Nanobody design against a Chromatiaceae DUF3293 protein

The target was a DUF3293 domain-containing protein from a Chromatiaceae bacterium, and the sequence used may be just one domain of it.

Target sequence: MGQVFYLSPSAFSRVEGLMKTYEGIKQLFESGKLAPELIEAYQATHYRVDDPAGSFVLRIGVYSPDLASCHARYDVEHSVYITAWNPFSRQCSSAENAEAENKLNQTVEAMGLVWIPGFGTNPDGEWPGEASLLVLGLDGDGGQRLAHQFSQNAVVGIGLDAIPKLLVCVE

Starting nanobody (VHH): EVQLVESGGGVVQPGGSLRLSCVASRITVSNSWMAWYRQTPGNQRDWLATITTNNKKVYADSVKGRFTVSRDNAKNTVYLQMNSLRPEDTALYYCRDWDENYWGQGTLVTVSS

Predicted starting complex, target first:
Amino acid sequence: MGQVFYLSPSAFSRVEGLMKTYEGIKQLFESGKLAPELIEAYQATHYRVDDPAGSFVLRIGVYSPDLASCHARYDVEHSVYITAWNPFSRQCSSAENAEAENKLNQTVEAMGLVWIPGFGTNPDGEWPGEASLLVLGLDGDGGQRLAHQFSQNAVVGIGLDAIPKLLVCVE
Amino acid sequence: EVQLVESGGGVVQPGGSLRLSCVASRITVSNSWMAWYRQTPGNQRDWLATITTNNKKVYADSVKGRFTVSRDNAKNTVYLQMNSLRPEDTALYYCRDWDENYWGQGTLVTVSS
């Protein structure tokens, strides 16, 4: 029953990243919090970050050396990627999304945190994408509370390992 | 029309100092992230420094400790103080309004004996 698979160092890194993502998805699915199609959408999403030092893309479960460098530049250990667009994954008008985005920006400013603009998109263009923020210095608990305030099902949290994780809004 | 006008470039000896200025019109420099870049012939523009709307200042490793970005809101001007200049700092220097994606025309800095 216990078969052993030997992996190359590069394949081992990919499996380790996928295992962390798999556990998060499994937990969300088992809890009944998110539909499987929505989980697949989060996994497929490219989370672009547009910093003056250079733009880069985050992926759930994939180590980001660019994000690690970004955390070092801004002297933070944690960040959260969040949108205010399309609350509860329901499509909203451009005006509704712009208002929600302005409120999110104002909320993050009031917390005294630095944020970098971003854009979540599907590389095939099937989904039009959502304007987003990388909020620097915000940990996963703070990110989940912020997501709840803005009626988002989940956020992407990143800590010391620089591996983006899907965090469910449980409150 | 938005304009960013850099000035203060010139010829300086190694170890010298220069202060670059970026005067903005039709935008308010305190409402945008402002950044400095430089470019040598045949290369892409290299990011050097950013000053955020909350006055957080971040620098590329190549200039950290030698260059300082600052802002004077009354003059609507962003500065780059460059100390301990080296021949490899020779470049065309640009300021940029990151939020609105406006660039200046650049000011030339030459560091040579």
């Amino acid at each position: 029953m216990g078969q052993v698979f030997y992996l190359s160092p590069s394949a081992f890194s990919r499996v380790e990243g996928l295992m962390k993502t798999y556990e998060g998805i499994k937990q969300l699915f088992e809890s009944g919090k998110l539909a499987p199609e929505l989980i697949e959408a989060y996994q497929a999403t490219h989370y672009r970050v547009d910093d003056p030092a250079g733009s880069f893309v985050l992926r759930i479960g994939v180590y980001s050396p660019d994000l690690a460098s970004c955390h070092a530049r801004y002297d933070v250990e944690h960040s959260v990627y969040i949108t205010a667009w399309n609350p509860f994954s329901r499509q909203c008008s451009s005006a509704e999304n712009a208002e929600a985005e302005n409120k999110l920006n104002q909320t993050v400013e009031a917390m005294g945190l630095v944020w970098i603009p971003g854009f979540g998109t599907n590389p095939d263009g099937e989904w039009p994408g959502e304007a987003s923020l990388l909020v620097l210095g915000l940990d996963g608990d703070g990110g989940q509370r912020l997501a709840h305030q803005f009626s988002q099902n989940a956020v992407v949290g990143i800590g010391l390992d620089a591996i983006p994780k899907l965090l469910v809004c449980v409150e | 029309e938005v304009q960013l006008v850099e000035s203060g470039g010139g010829v300086v000896q190694p170890g010298g100092s220069l202060r670059l200025s970026c005067v903005a019109s039709r935008i308010t420099v305190s409402n945008s992230w402002m950044a400095w870049y430089r470019q040598t012939p045949g290369n892409q523009r290299d990011w050097l420094a950013t000053i955020t709307t909350n006055n957080k200042k971040v620098y590329a490793d190549s200039v950290k400790g030698r260059f300082t970005v600052s802002r004077d809101n009354a003059k609507n001007t962003v500065y780059l103080q460059m100390n301990s200049l080296r021949p490899e700092d020779t470049a065309l220097y640009y300021c940029r309004d990151w939020d609105e994606n406006y660039w200046g025309q650049g000011t030339l800095v030459t560091v040579s004996s």

The site comprised the target's loop from Asp50 to Ala53, Arg73 and Tyr74 on a helix, and a strand around Val114 and Trp115. Numbering is sequential along each chain and follows no antibody scheme. All complex structures were predicted, and all effects on binding were judged from those models rather than measured. Each trial made one or more swaps in the parent, the best nanobody up to that point.

Trial 1. In the binder's CDR2, Asn54 went to Gln and Val58 to Asp. Asn54 had grazed the target's Glu109 and Leu113, and Val58 had rested on its Tyr74. Binding-wise, the variant was predicted to be severely impaired. No reliable complex emerged. A carboxylate may have been a poor replacement for a nonpolar contact with the ring, but the swaps were not separated.

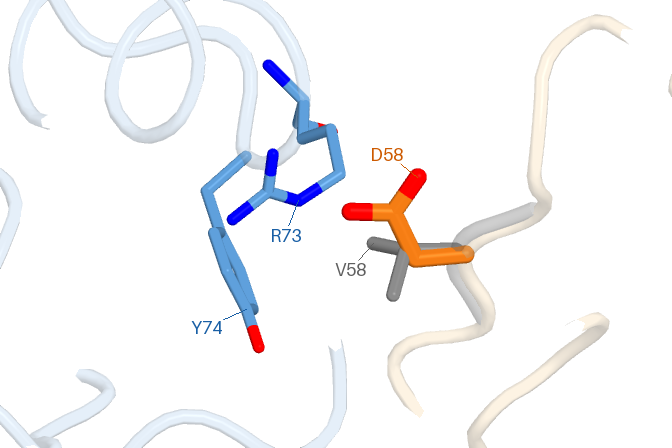
Val58 to Asp, laid onto the parent's pose near the target's Arg73 and Tyr74, with the old side chain gray, the new one orange and target residues blue. Here and below, any dashes link polar atoms that lie close in one sampled model; the text follows the consensus of the predictions, so the two can differ.

Trial 2. Binder Val58, against the target's Tyr74, was changed to Trp. Carrying this swap, the nanobody was probably a much weaker binder than the parent. It could not be placed with confidence, which suggested that an indole was too bulky here.

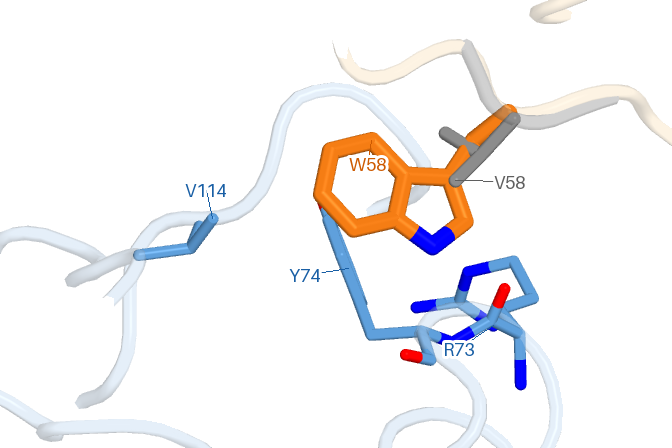
Val58 to Trp, laid onto the parent's pose, with the target's Arg73, Tyr74 and Val114.

Trial 3. Thr50 to Glu replaced a CDR2 residue that only brushed the target's Pro52. The swap yielded a looser binder in the prediction. Glu50 lay against the proline and hydrogen-bonded to the target's Tyr74, but the cost of partly burying a charge may have outweighed those contacts.

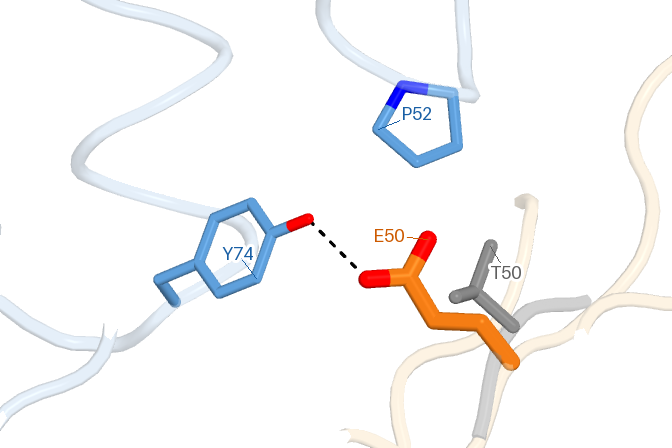
Thr50 to Glu beside the target's Pro52 and Tyr74.

Trial 4. Ala35 to Leu in CDR1 was paired with Lys56 to Asn in CDR2. The alanine had been in slight contact with the target's Pro52, while the lysine lay along its Tyr74 and Val114. With these swaps, the modelled association seemed to deteriorate sharply. The docking was uncertain. Leucine may have crowded the proline, or asparagine may have lacked the reach of lysine's aliphatic stem.

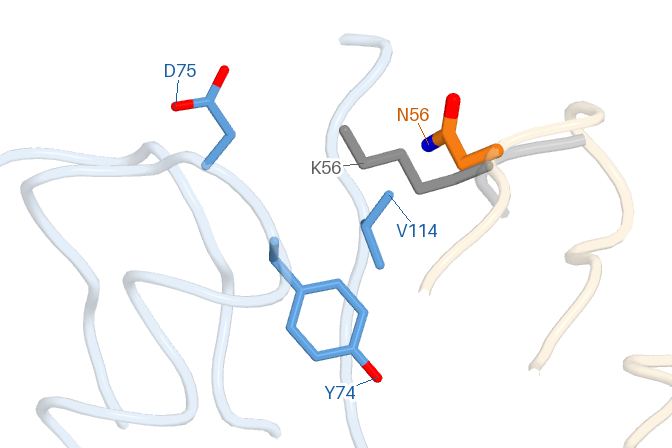
Lys56 to Asn near the target's Tyr74, Asp75 and Val114.

Trial 5. Trp33 in CDR1 went to Val, and Asn54 in CDR2 to Arg. The tryptophan had spanned the target's Pro52, Tyr74, Val114, Trp115 and Ile116, whereas the asparagine only skimmed Glu109 and Leu113. The predicted outcome relative to the parent was a gain, and both swaps were carried forward. Val33 just reached Pro52, Arg54 lay on the target's Gly112 and Val114, and binder Thr52 also met Val114. Removing the indole may have let CDR2 settle against the strand, or arginine's reach may have mattered more. Neither swap could be credited alone.

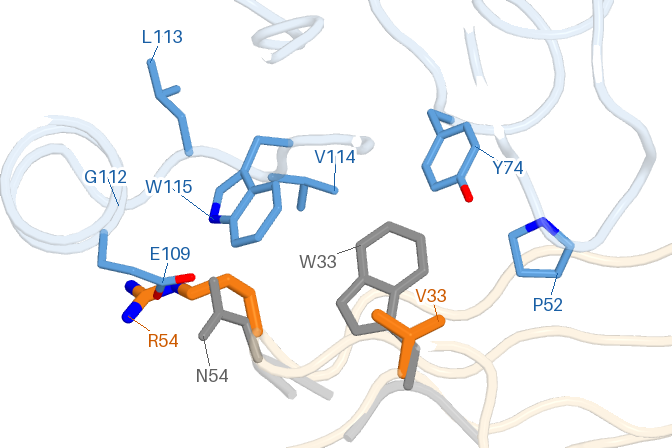
Trp33 to Val and Asn54 to Arg, with the target's Pro52, Tyr74, Glu109 and Gly112 through Trp115.

Trial 6. Binder Lys56, now resting on the target's Tyr74, was changed to Arg. This left the nanobody a far weaker binder by prediction. No dependable pose was found, so contacts could not explain why a swap that kept the charge cost so much.

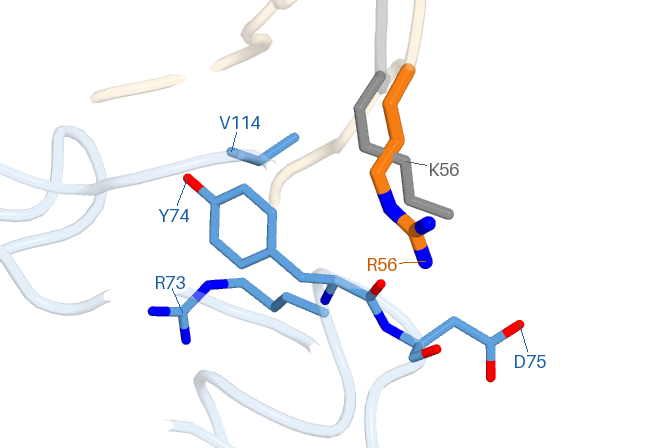
Lys56 to Arg near the target's Arg73, Tyr74, Asp75 and Val114.

Trial 7. Thr50 to Ile altered a binder residue in light contact with the target's Pro52 and Tyr74. Binding-wise, the variant was computed to be badly impaired. Its placement was unreliable. Isoleucine kept threonine's branching but added bulk and lost the hydroxyl, and either difference might have been responsible.

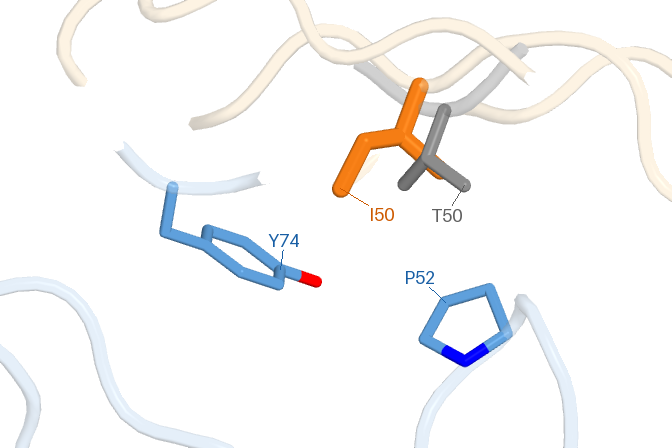
Thr50 to Ile between the target's Pro52 and Tyr74.

Trial 8. The swaps were Thr53 to Ser, Val58 to Glu and Tyr59 to Leu, all in CDR2. Thr53 had grazed the target's Glu109, Val58 had sat against Arg73 and Tyr74, and Tyr59 had brushed Arg73. Carrying them, the nanobody was probably much weaker than the parent. The model gave no trustworthy complex. As in trial 1, an acid at position 58 accompanied a large loss despite the target's nearby arginine, though again it was not tested alone.

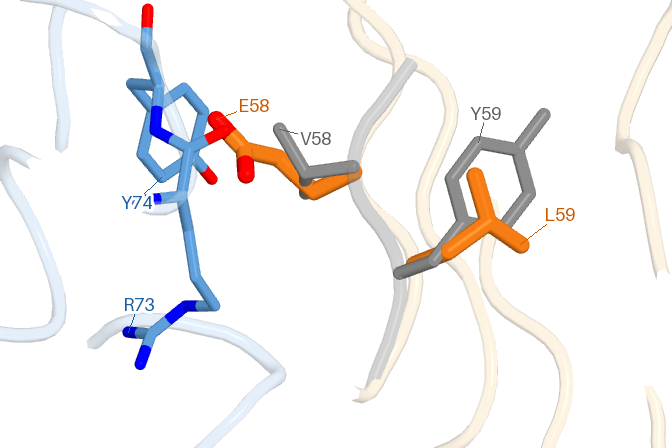
Val58 to Glu and Tyr59 to Leu, laid onto the parent's pose, with the target's Arg73 and Tyr74.

Trial 9. Binder Thr50, at the edge of the target's Pro52 and Tyr74, went to His, and binder Arg54, lying over Gly112 and Val114, went to Lys. The pair yielded a looser predicted binder. His50 leaned on Pro52 and hydrogen-bonded to Tyr74, Lys54 contacted Glu109 and Val114, and binder Lys56 bonded to the Tyr74 backbone. However, binder Thr52 left Val114, and binder Trp98 lost a hydrogen bond to the backbone of the target's Asp50. The new contacts seemed to come at the expense of the fit elsewhere.

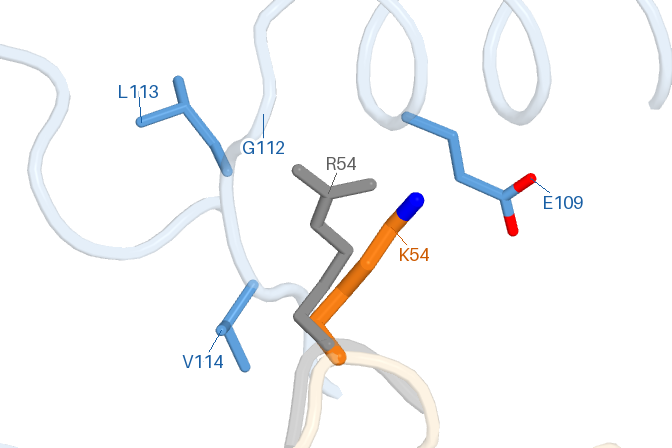
Arg54 to Lys, with the target's Glu109, Gly112, Leu113 and Val114.

Trial 10. Thr52 to Ile changed a CDR2 residue that touched the target's Val114. With it, the computed association seemed to deteriorate. Ile52 reached both Tyr74 and Val114, but binder Arg54 came away from Gly112 and Val114 and bonded to the Glu109 backbone instead. The isoleucine may have gained its contacts by displacing that neighbor.

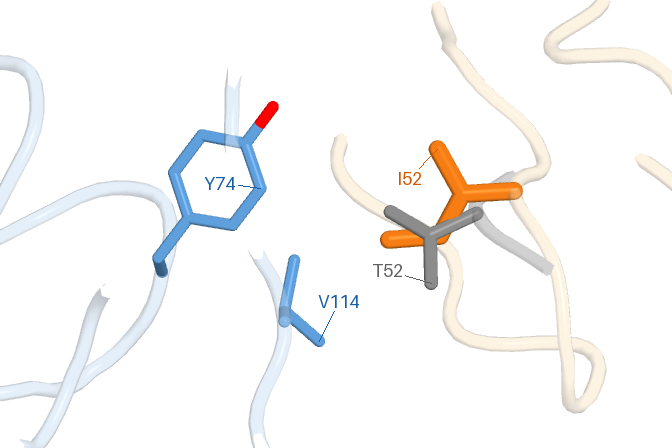
Thr52 to Ile beside the target's Tyr74 and Val114.

Trial 11. Lys56 to Arg was combined with Val58 to Pro. Both binder residues had lain on the target's Tyr74, and the valine also on Arg73. The predicted outcome was a wash, and the parent was retained. Arg56 hydrogen-bonded to the Tyr74 backbone and lay along Tyr74 and Val114, while the compact, nonpolar Pro58 preserved valine's contacts. Given trial 6, proline apparently made the arginine tolerable, perhaps by adjusting the local backbone.

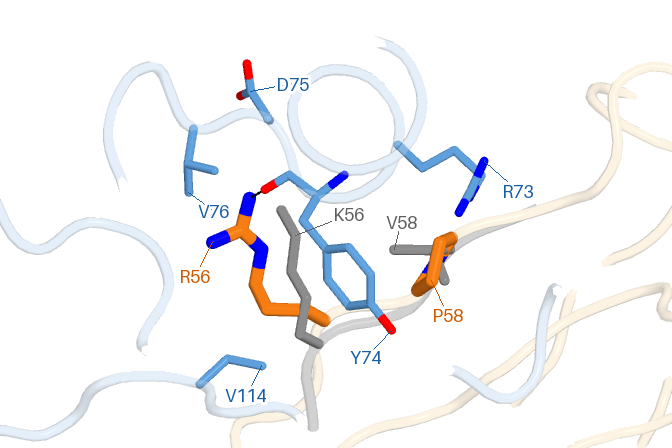
Lys56 to Arg and Val58 to Pro, with the target's Arg73 through Val76 and Val114.

Trial 12. Trp98 in CDR3 went to Phe. It had covered the target's Asp50, Asp51 and Pro52 and hydrogen-bonded to the Asp50 backbone. The swap left the nanobody a stronger predicted binder and was carried forward. Phe98 lost the hydrogen bond but stayed against Asp50 and Pro52. Binder Val33 and Ala35 closed in on Pro52, and binder Thr53 gained a hydrogen bond to the target's Trp115. The smaller ring probably let the surfaces seat more closely.

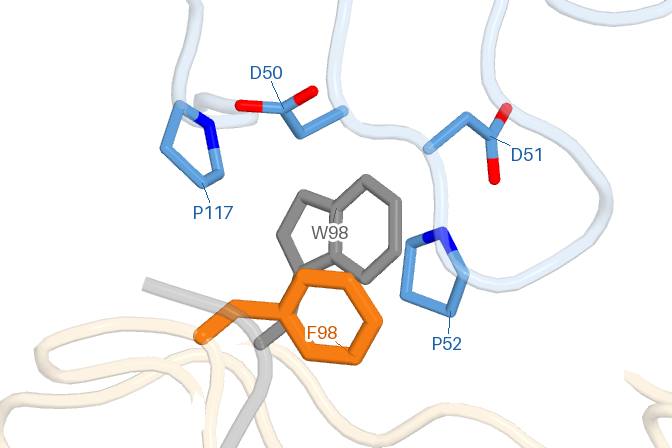
Trp98 to Phe, with the old binder laid onto the new pose beside the target's Asp50, Asp51, Pro52 and Pro117.

Trial 13. Binder Thr52, by now touching the target's Tyr74 and Val114, was changed to Leu. Binding-wise, the modelled variant was greatly impaired. The nanobody took a different pose, with Leu52 against the target's Leu113. With its neighboring residues unchanged, the larger side chain apparently did not fit the earlier arrangement.

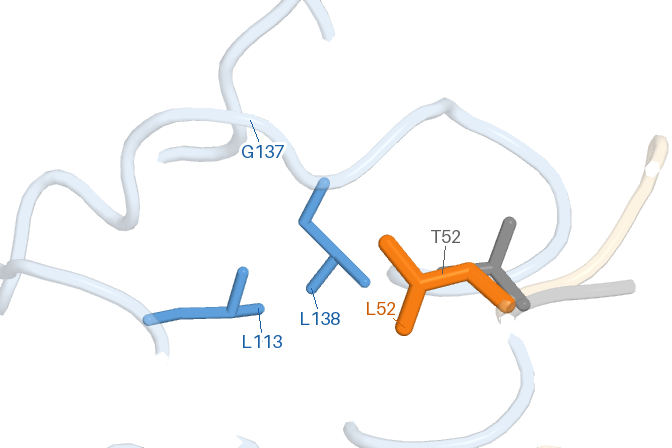
Thr52 to Leu, with the old binder laid onto the new pose near the target's Leu113, Gly137 and Leu138.

Trial 14. Binder Val33 went back to Trp, Thr53 went to Arg and Val58 to His. They had contacted, respectively, the target's Pro52, its Glu109 and Trp115 through hydrogen bonds, and its Arg73 and Tyr74. Carrying these swaps, the nanobody was probably a far weaker binder. No convincing pose remained. Every swap added bulk, so crowding was plausible, but none could be singled out.

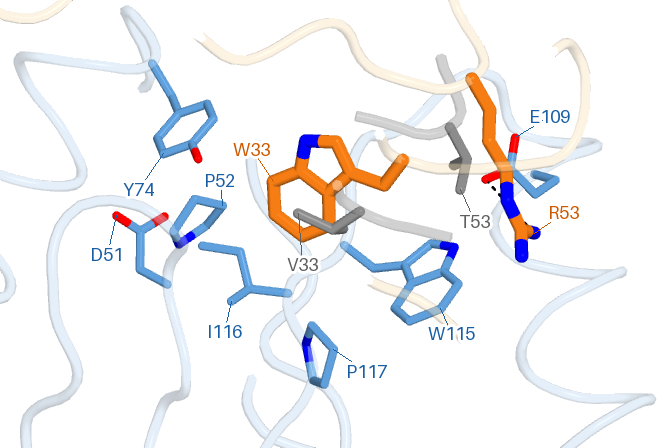
Val33 to Trp and Thr53 to Arg, with target residues including Pro52, Tyr74, Glu109 and Trp115.

Trial 15. Val33 to Ile changed the CDR1 residue resting on the target's Pro52. It yielded a much looser binder in the prediction. The complex could not be modelled confidently. Even one extra carbon may have been too much in the closer fit, although the starting design had accommodated tryptophan here.

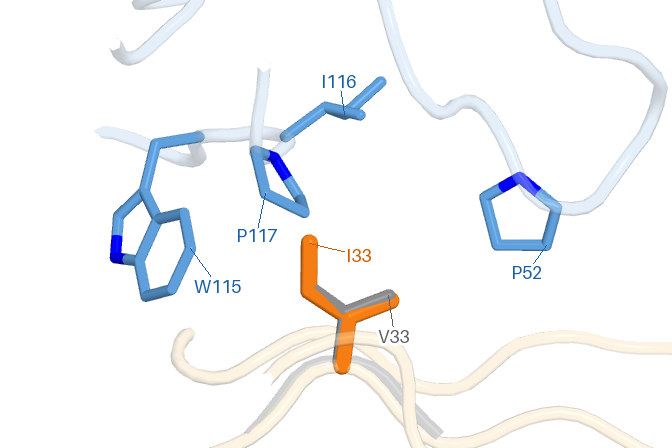
Val33 to Ile, laid onto the parent's pose, with the target's Pro52, Trp115, Ile116 and Pro117.

Trial 16. Binder Thr50 and Thr53 each went to Ser, and Val58 to Pro. Thr50 had sat against the target's Pro52, Thr53 had bonded to Glu109 and Trp115, and Val58 had touched Arg73 and Tyr74. With these swaps, the predicted association seemed to deteriorate severely. The docking was again uncertain. Losing the threonine methyl groups may have loosened the packing, though proline, tolerated in a different setting in trial 11, could not be excluded.

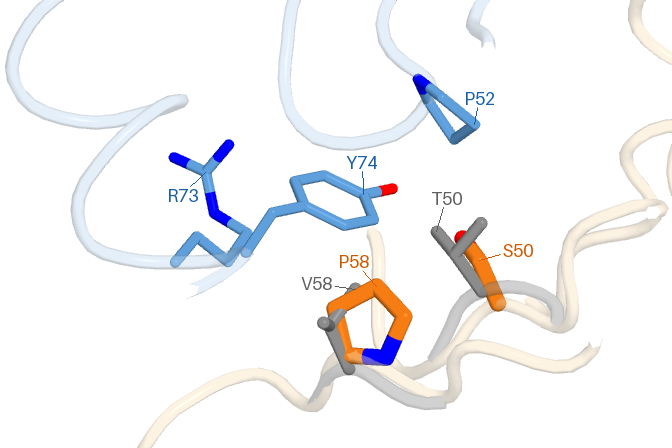
Val58 to Pro and Thr50 to Ser, laid onto the parent's pose, with the target's Pro52, Arg73 and Tyr74.

Trial 17. Thr52 went to Leu, Thr53 to Asn and Asn55 to Asp, all in CDR2. Thr52 had touched the target's Tyr74 and Val114, Thr53 had bonded to Glu109 and Trp115, and Asn55 had made no lasting contact. The computed outcome was a gain, and all the swaps were kept. Leu52 stayed on Tyr74 and Val114. Asn53 hydrogen-bonded to Glu109 and to the backbone of Leu113 and Trp115, and lay against Val114 and Trp115, while Asp55 remained clear of the target. The amide may have anchored the loop so that leucine, harmful alone in trial 13, could fit, but an indirect role for Asp55 was also possible.

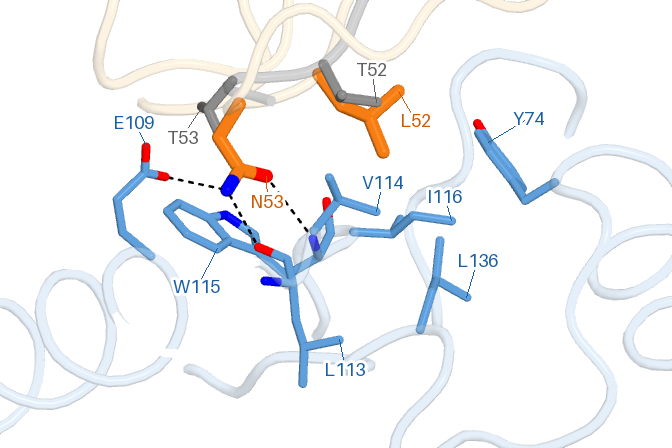
Thr53 to Asn and Thr52 to Leu, with target residues including Tyr74, Glu109, Leu113, Val114 and Trp115.

The trial 17 design was the best overall, with a confidently modelled interface and much better predicted binding than the start. It carried Trp33 to Val, Thr52 to Leu, Thr53 to Asn, Asn54 to Arg, Asn55 to Asp and Trp98 to Phe.

Final nanobody: EVQLVESGGGVVQPGGSLRLSCVASRITVSNSVMAWYRQTPGNQRDWLATILNRDKKVYADSVKGRFTVSRDNAKNTVYLQMNSLRPEDTALYYCRDFDENYWGQGTLVTVSS

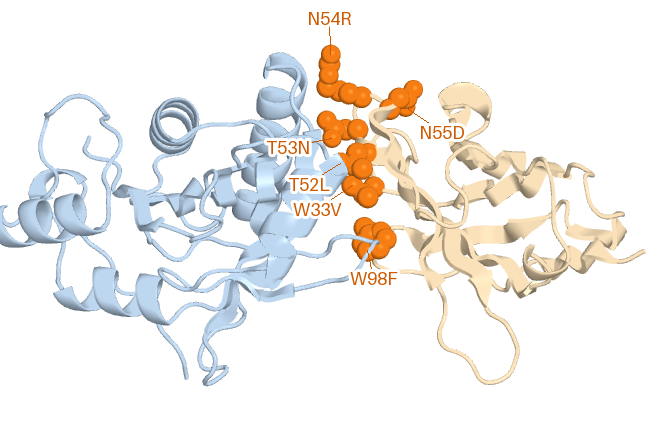
The final complex, with the target pale blue, the binder pale orange and side chains that differ from the start shown as orange spheres.

The predictions favored a snug, largely nonpolar cradle for the target's Pro52. Small side chains at binder Val33, Ala35 and Thr50 lined it, together with the rings of Phe98 and the framework residues Trp47 and Tyr37, the last also bonding to the proline's backbone. The target's Arg73 and Tyr74 suited a compact nonpolar residue at binder position 58. Along the target's Glu109 to Trp115, the models favored an amide at binder position 53 to bond to the backbone, and arginine at 54, which ended in a salt bridge with Glu109 and backbone bonds to Glu109 and Gly112. Leucine at binder position 52 suited Tyr74 and Val114 only in company with Asn53 and Asp55.

The predictions disfavored larger residues at binder position 50, isoleucine at 33 or 52, tryptophan at 58 and arginine at 56 on its own. Acids at 58 and serine at 53 also fared badly, though only in combinations. An added contact or hydrogen bond was no guarantee of a predicted gain, and the fit of the neighboring residues often seemed to count for more.